A minibinder against an Oxalobacteraceae response regulator receiver domain

The target is a response regulator receiver domain-containing protein from Oxalobacteraceae, possibly represented here by a single domain.

Target sequence: MSFDTVINSSECDSDMNEAKNTAGNGTFPPLRIFLIEDSIDVRDLMIENLAMIPGVVVAGVSESEADALHQLNTLDIDILIVDIQLKKGNGINLLRQILGKQDYDPLKIICSNNATEVFRRVGRQYGVHHFFDKTSEFPQLFELVKELGHTHIGCLSRG

The starting binder, 67 residues long: QNQSFSEESFEKLQRIAERRKERQAKKDLEALRKIFEEEGMSDDDVEEEIEEFIEELKKRKAKRKKQ

Predicted structure:
């Protein structure tokens, strides 16, 4: 009873377990998102909506600068989504420390209540590629993540 | 329709963010000032950047009330 070569169309949907399975099936692991947001309501809604996107996973969450730095020492992250204002500390300080110390280059996304041009200029200075206004641009944030996940899944074909 | 559930979530997220906007604006101003000071920017240049930030917030607030 060997199904090593059976890849019949309809059984590719066990996302979490298949992503971690290294038994030689060749699937890409999902893109790993780390979310830093101190509002419980915002954080829960964002996690809920991000979890529906194929090709990505929320690998960690934090509400503070210090806790985020601690977790990031042990996690491999592809996408970093950061709020500027945190319960303790701020997202800009977090990005400064990540940029200066580790030579990691995750995709850096800021979400801010006040995504003014001044903050966008500051963010570009610290390597932020995408800046979204939390009051009006959540759809655009999620569309970006959908595109990233879709492109990542498209690389599963080894044709 | 599936899209109505996602739209409801985005509307809720944006409503929560809007309620916090004023409190966050004060903290954002403090953060910007500290960032610019740590970069060695002169006091006059810091005040110019802060005035730009405040002016943009005023314009955004006026635009939201019009819409």
């Amino acid at each position: 009873m060997s199904f090593d070569t059976v890849i019949n169309s309809s059984e590719c949907d066990s996302d979490m377990n298949e992503a971690k399975n290294t038994a030689g099936n060749g699937t890409f692991p999902p893109l790993r998102i780390f979310l830093i947001e101190d509002s419980i309501d915002v954080r829960d809604l964002m996690i809920e909506n991000l979890a529906m996107i194929p090709g990505v996973v929320v690998a960690g969450v934090s509400e503070s600068e210090a806790d985020a730095l601690h977790q990031l020492n042990t996690l491999d992250i592809d996408i970093l989504i950061v709020d500027i204002q945190l319960k303790k500390g701020n997202g800009i300080n977090l990005l400064r420390q990540i940029l200066g110390k580790q030579d990691y280059d995750p995709l850096k996304i800021i979400c801010s209540n006040n995504a003014t041009e001044v903050f966008r200029r500051v963010g570009r200075q610290y390597g932020v590629h995408h800046f979204f206004d939390k009051t009006s641009e959540f759809p655009q944030l999620f569309e970006l993540v959908k595109e990233l996940g879709h492109t990542h899944i498209g690389c599963l074909s080894r044709g | 329709q599936n899209q109505s559930f996602s739209e409801e979530s985005f509307e809720k997220l944006q409503r929560i963010a809007e309620r916090r906007k004023e409190r966050q604006a004060k903290k954002d101003l403090e953060a910007l000032r500290k960032i610019f000071e740590e970069e060695g920017m002169s006091d006059d240049d810091v005040e110019e950047e802060i005035e730009e930030f405040i002016e943009e917030l005023k314009k955004r607030k006026a635009k939201r009330k019009k819409q």

The site spans two largely hydrophobic patches on the target, one around V42, L45, F138 and F142 and the other around I92, V118, F119 and V122, along with polar loops carrying Q85, N113 and N114. The binder's first helix runs across both patches, and its second helix lies near target T116 to R121.

All structures and binding effects described here are computed predictions, not measurements. Each variant is made from, and compared with, the best design so far, called the baseline. Substitutions are always in the binder.

1. E39→M and L57→K replace a glutamate hydrogen-bonded to target Q125 and Y126 and a leucine resting on target N114 and T116. Engineered into the baseline, the pair is predicted to loosen binding greatly and is dropped. No reliable binding arrangement emerges. Lost hydrogen bonds, a charge at a packing position, or both could be responsible.

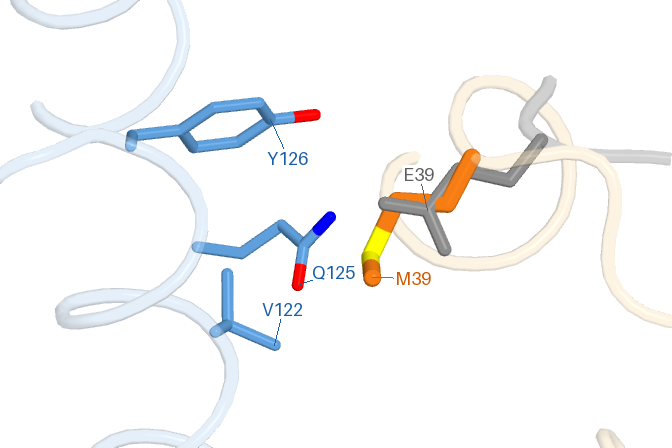
E39→M beside target V122, Q125 and Y126, with the old side chain in gray, the new one in orange and target residues in blue. In every panel, a dashed line is a polar contact in that particular model; some don't hold up in repeat predictions, and the text doesn't count them.

2. F10→W and I35→G alter a ring lying against target P139 and F142 and a side chain contacting target I92 and V122. The binder bearing both falls far below the baseline in predicted binding and is set aside. It cannot be placed on the target with certainty. Tryptophan may be too bulky, while glycine removes a hydrophobic contact and tends to destabilize helices.

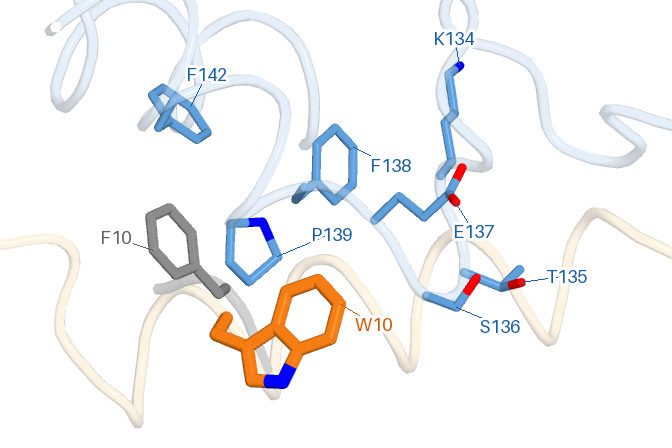
F10→W with target residues K134 to P139 and F142.

3. L13→Q and F53→N change a leucine nestled among target V42, L45, M46 and F138 and a phenylalanine against target T116 and F119. According to the prediction, this variant binds far worse, so the baseline stands. Its position on the target is unresolved. Polar amides probably suit both hydrophobic patches poorly, though their separate costs are unknown.

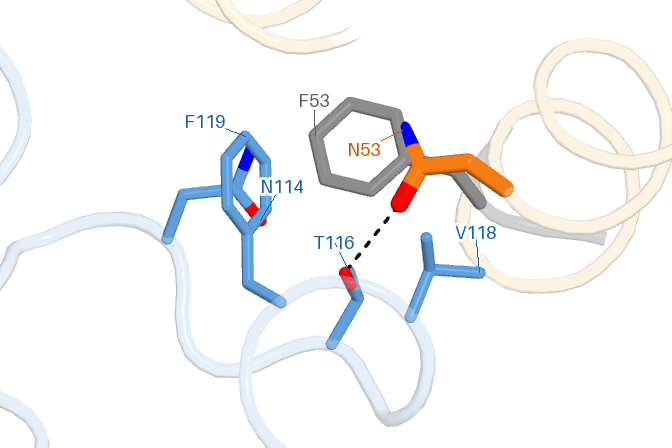
F53→N near target N114, T116, V118 and F119.

4. F10→Y adds a hydroxyl to the ring on target P139 and F142, and E49→W replaces a salt-bridge partner of target R121. Together they render the binder much less potent in the computation and are not kept. Y10 retains the ring's contacts, while W49 lies against target V118, R121 and V122. Binder F36 loses target V118, and binder E39 loses its bond to target Q125. The tryptophan plausibly sacrifices a useful charge pair and crowds its neighbors.

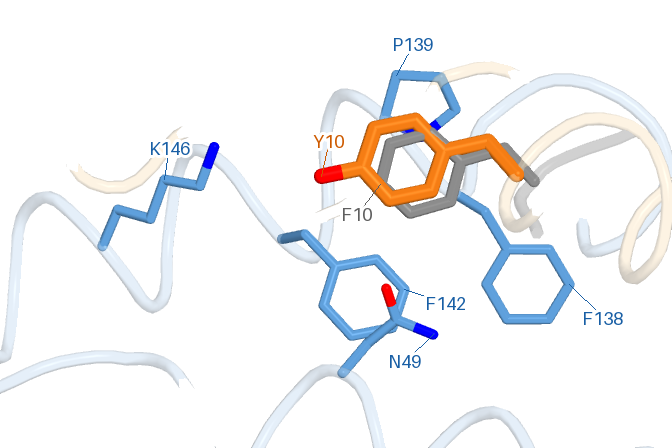
F10→Y among target N49, F138, P139, F142 and K146.

5. Q3→N changes a loop residue with no persistent target contact, and A31→L enlarges an alanine that just grazes target Q85. The pair is predicted to make a tighter binder, which becomes the baseline. N3 remains unengaged, but L31 reaches target N90 and F119. Added hydrophobic packing is the likelier explanation, although neither substitution is tested alone.

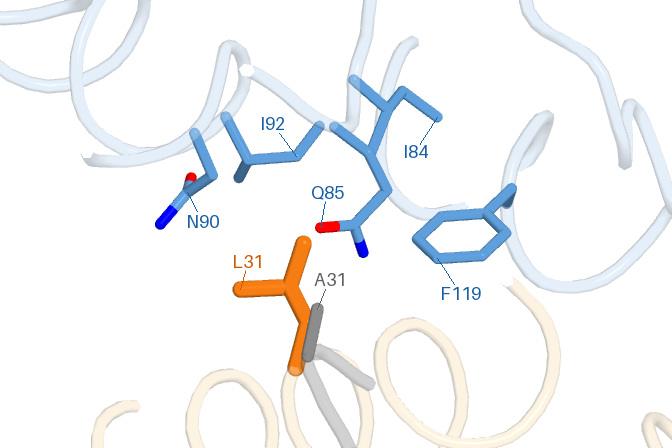
A31→L with target I84, Q85, N90, I92 and F119.

6. E39→R and E56→K reverse two charges. In the baseline, E39 hydrogen-bonds to target Y126, while E56 contacts target T116 and bonds to the backbone of target E117. Next to the baseline, the variant is expected to bind worse and is discarded. R39 bonds to target Q125 instead, K56 has no lasting contact, and binder E52, L57 and R60 each lose an interaction. Lysine cannot accept a hydrogen bond from a backbone amide, which may help loosen the second helix.

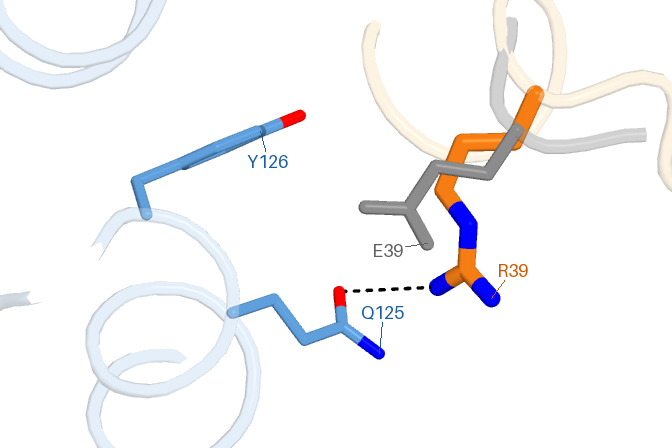
E39→R beside target Q125 and Y126.

7. K12→I and Q14→N replace residues leaning on target L45 and T135, respectively. Introduced into the baseline, they weaken modelled binding and are left behind. N14 still meets target T135, but I12 makes no consistent contact. Isoleucine may lack the reach of lysine's long aliphatic stem, and asparagine is less favorable in a helix than glutamine.

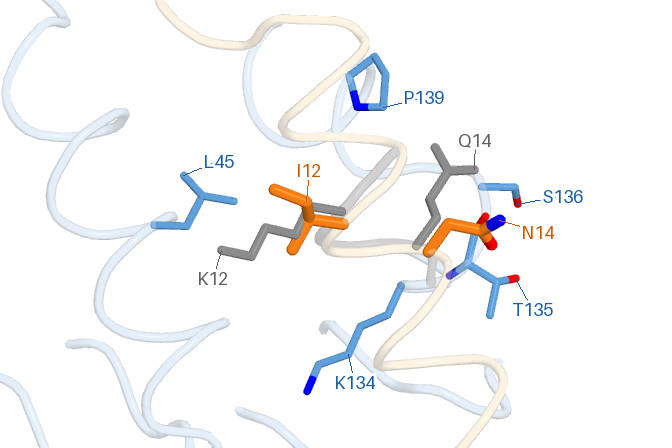
Q14→N and K12→I with target L45, K134, T135, S136 and P139.

8. R20→Y changes a residue only brushing target S39 and N113, and K27→R changes one that contacts target Q85 and bonds to it through its own backbone. The binder bearing both is predicted to perform about like the baseline, which stays. Y20 skims target N113, and R27 adds hydrogen bonds to target Q85 and the backbone of target L86. These may merely replace bonds to water, or the two substitutions may offset each other.

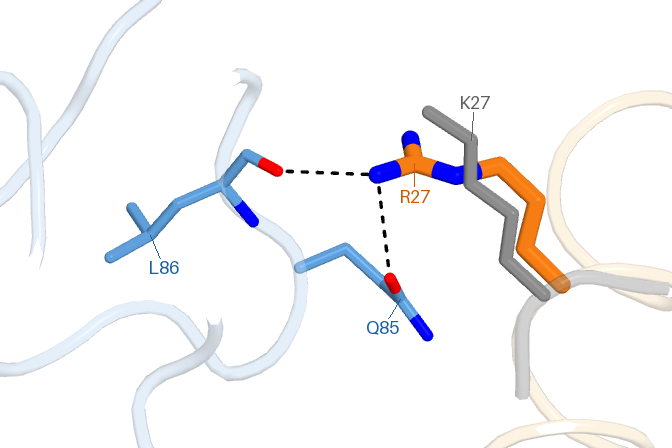
K27→R next to target Q85 and L86.

9. A25→I enlarges a residue at the fringe of target N114, and E39→Q neutralizes the glutamate bonded to target Y126. By the prediction, this variant binds better, and it becomes the baseline. I25 still makes only glancing contact, while Q39 bonds to both target Q125 and Y126. An amide that can donate and accept hydrogen bonds may suit this polar pair, but a contribution from I25 cannot be excluded.

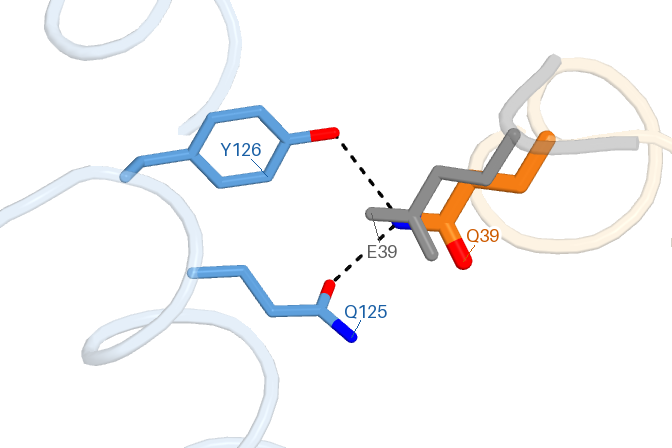
E39→Q beside target Q125 and Y126.

10. S6→L replaces a serine grazing target N49, and F10→H replaces the ring against target F138, P139 and F142. They leave computed potency about the same and are not carried forward. L6 only skims target N49 and M52. H10 keeps target P139 and F142 and bonds to target N49, perhaps making up for reduced hydrophobic contact.

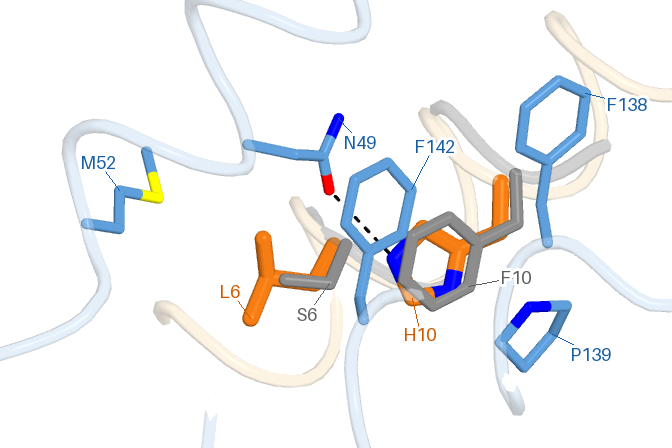
F10→H and S6→L with target N49, M52, F138, P139 and F142.

11. S4→G trims a serine with no regular partner, and K27→A shortens the lysine lying along target Q85. The resulting binder is expected to be neither appreciably tighter nor looser, so the baseline holds. G4 stays unengaged, and A27 loses the packing but keeps its backbone bond to target Q85. The lysine side chain therefore seems dispensable.

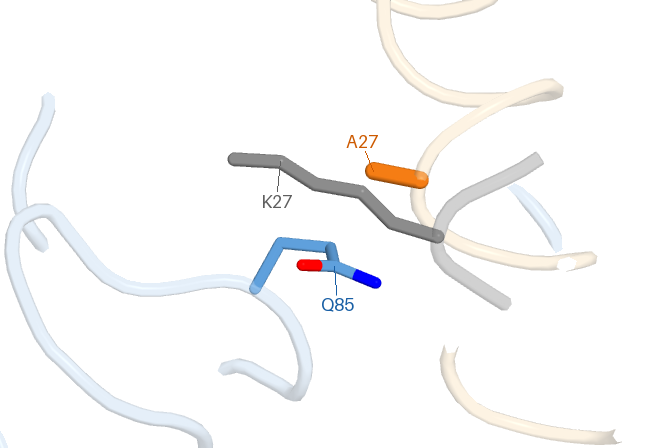
K27→A next to target Q85.

12. L31→D and I35→Y alter the leucine on target N90 and F119 and the isoleucine on target I92 and V122. Compared with the baseline, the variant is modelled to bind worse and is dropped. D31 keeps only target N90. Y35 leaves target I92, contacts target V122 and Y126 and bonds to target Q125, while binder Q39 loses its hydrogen bonds. A carboxylate probably suits this patch poorly, and the tyrosine may displace Q39.

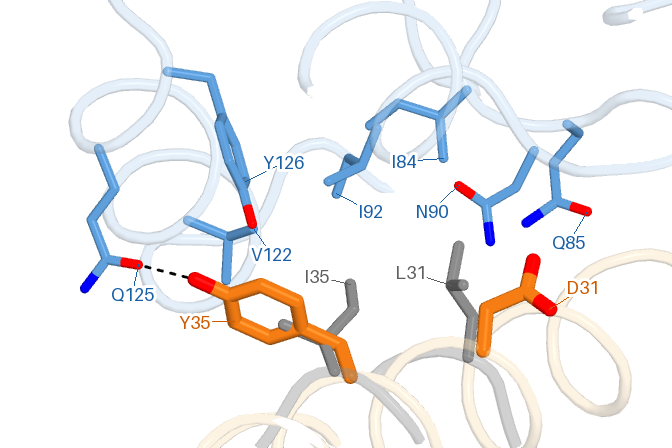
I35→Y and L31→D among target N90, I92, V122, Q125 and Y126.

13. F5→M and F36→I replace one ring resting on target M52 and another on target V118 and V122. Built into the baseline, they sharply reduce predicted binding and are rejected. M5 shifts to target N49 and F142, whereas I36 finds no stable contact. Isoleucine may be too short to fill the space the ring occupied.

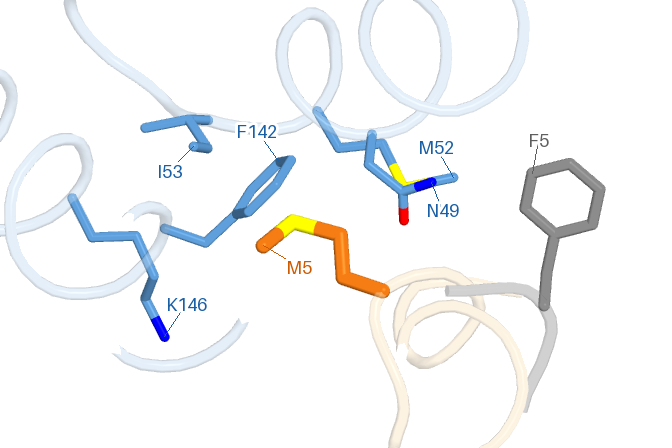
F5→M, with the old binder laid onto the new pose, near target N49, M52, I53, F142 and K146.

14. F5→I and F10→Y change the ring on target M52 and the ring on target F138, P139 and F142. The binder bearing them roughly matches the baseline in predicted binding and does not replace it. I5 moves to target N49 and F142, and Y10 keeps its predecessor's partners. This tolerance points toward E49→W in variant 4 and F36→I in variant 13 as the main liabilities, without proving it.

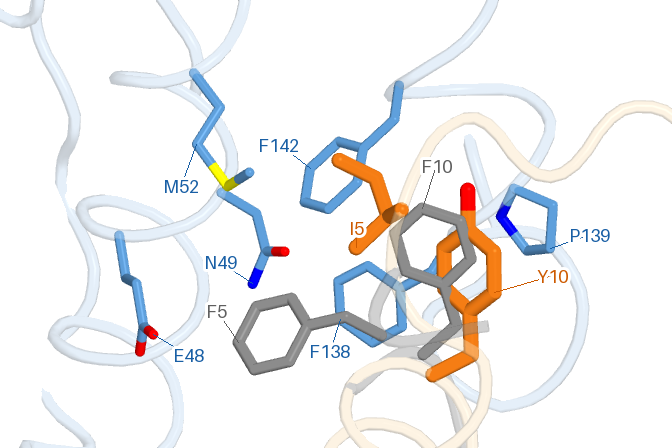
F10→Y and F5→I with target N49, M52, F138, P139 and F142.

15. F10→L removes the aromatic ring from target F138, P139 and F142, and L57→I reshapes the side chain on target N114 and T116. According to the prediction, the variant binds much like the baseline, which is retained. Both new residues keep the same partners, suggesting that moderate hydrophobic bulk is enough at these positions.

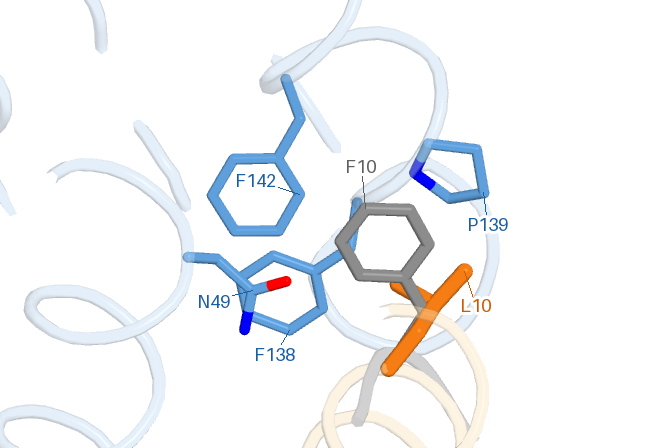
F10→L among target N49, F138, P139 and F142.

16. L31→A shrinks the leucine on target N90 and F119, and L32→W enlarges its neighbor on target V118 and F119. The pair renders the binder far less potent in the prediction and is discarded. No dependable complex emerges. Because the starting design docks with A31, crowding by tryptophan is the stronger suspect, probably compounded by the lost leucine contact.

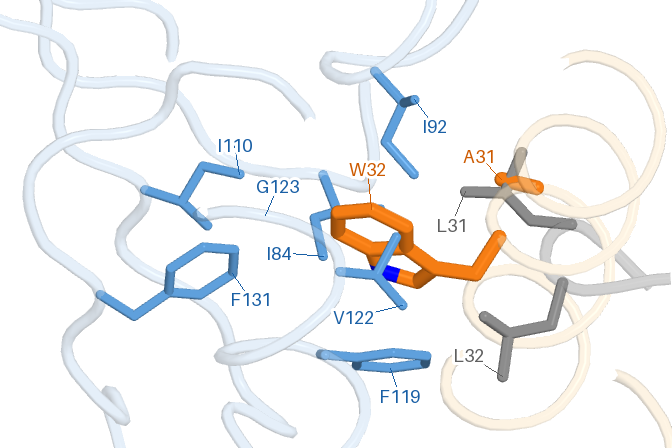
L32→W and L31→A with target I84, I92, I110, F119, V122 and F131.

17. Q14→K replaces a glutamine against target T135, S136 and F138, and E52→K replaces a glutamate that touches target V118 and pairs with target R121. Together they are expected to make the binder neither notably tighter nor looser, and the baseline is unchanged. K14 only brushes target K134 and T135, while K52 sits near the like charge of target R121. New contacts from binder I16, E18 and K21 may compensate, but the contacts do not clearly explain this tolerance.

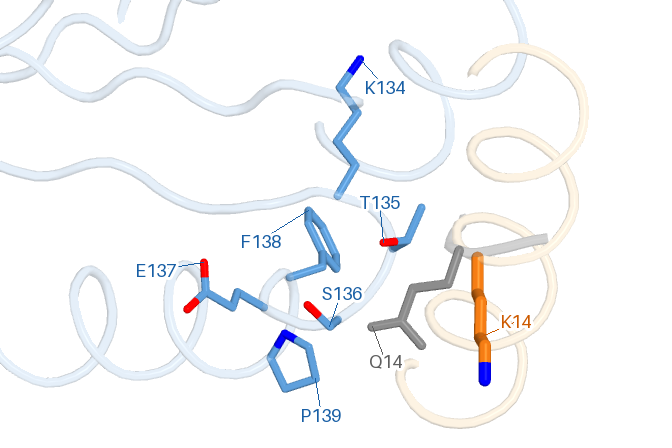
Q14→K alongside target residues K134 to P139.

The best design overall is variant 9, which carries Q3→N, A25→I, A31→L and E39→Q. It is predicted to bind better than the start, with a confidently modelled interface.

Final sequence: QNNSFSEESFEKLQRIAERRKERQIKKDLELLRKIFEEQGMSDDDVEEEIEEFIEELKKRKAKRKKQ

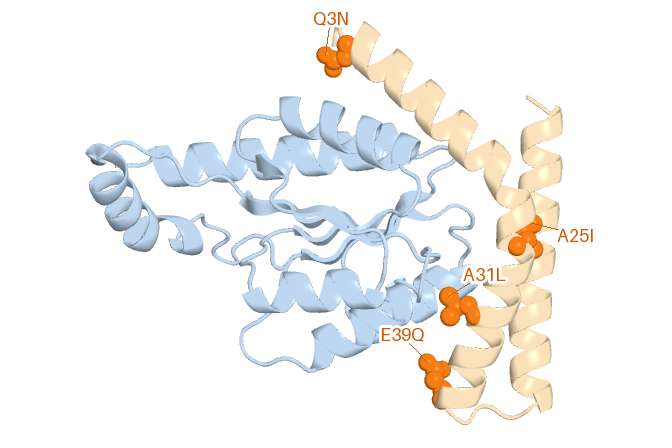
The whole final complex, with the target in pale blue, the binder in pale orange and side chains that differ from the start as orange spheres.

The predictions favor well-fitted hydrophobic side chains on both patches, although paired substitutions make each position's role an inference. Binder L31, L32, I35, F36 and F53 cover the patch around target I92, V118, F119 and V122, while binder L13 sits among target V42, L45, M46 and F138. Leucine appears preferable to alanine or aspartate at binder position 31, and position 36 seems to need the reach of a ring. Position 57 accepts leucine or isoleucine, and position 10 accepts phenylalanine, tyrosine, histidine or leucine.

Around the patches, the predictions favor glutamine at binder position 39 facing target Q125 and Y126, glutamate at 49 facing target R121, and glutamate at 56 by the backbone of target E117. A long side chain at 12 may help reach target L45. Binder positions 4, 5, 6, 20, 27 and 52 appear more forgiving, and extra hydrogen bonds from position 27 bring no evident gain. The computed results argue against polar or charged residues at the central packing positions, against shortening I35 or F36, and against crowding the surface around target V118 and V122 with tryptophan.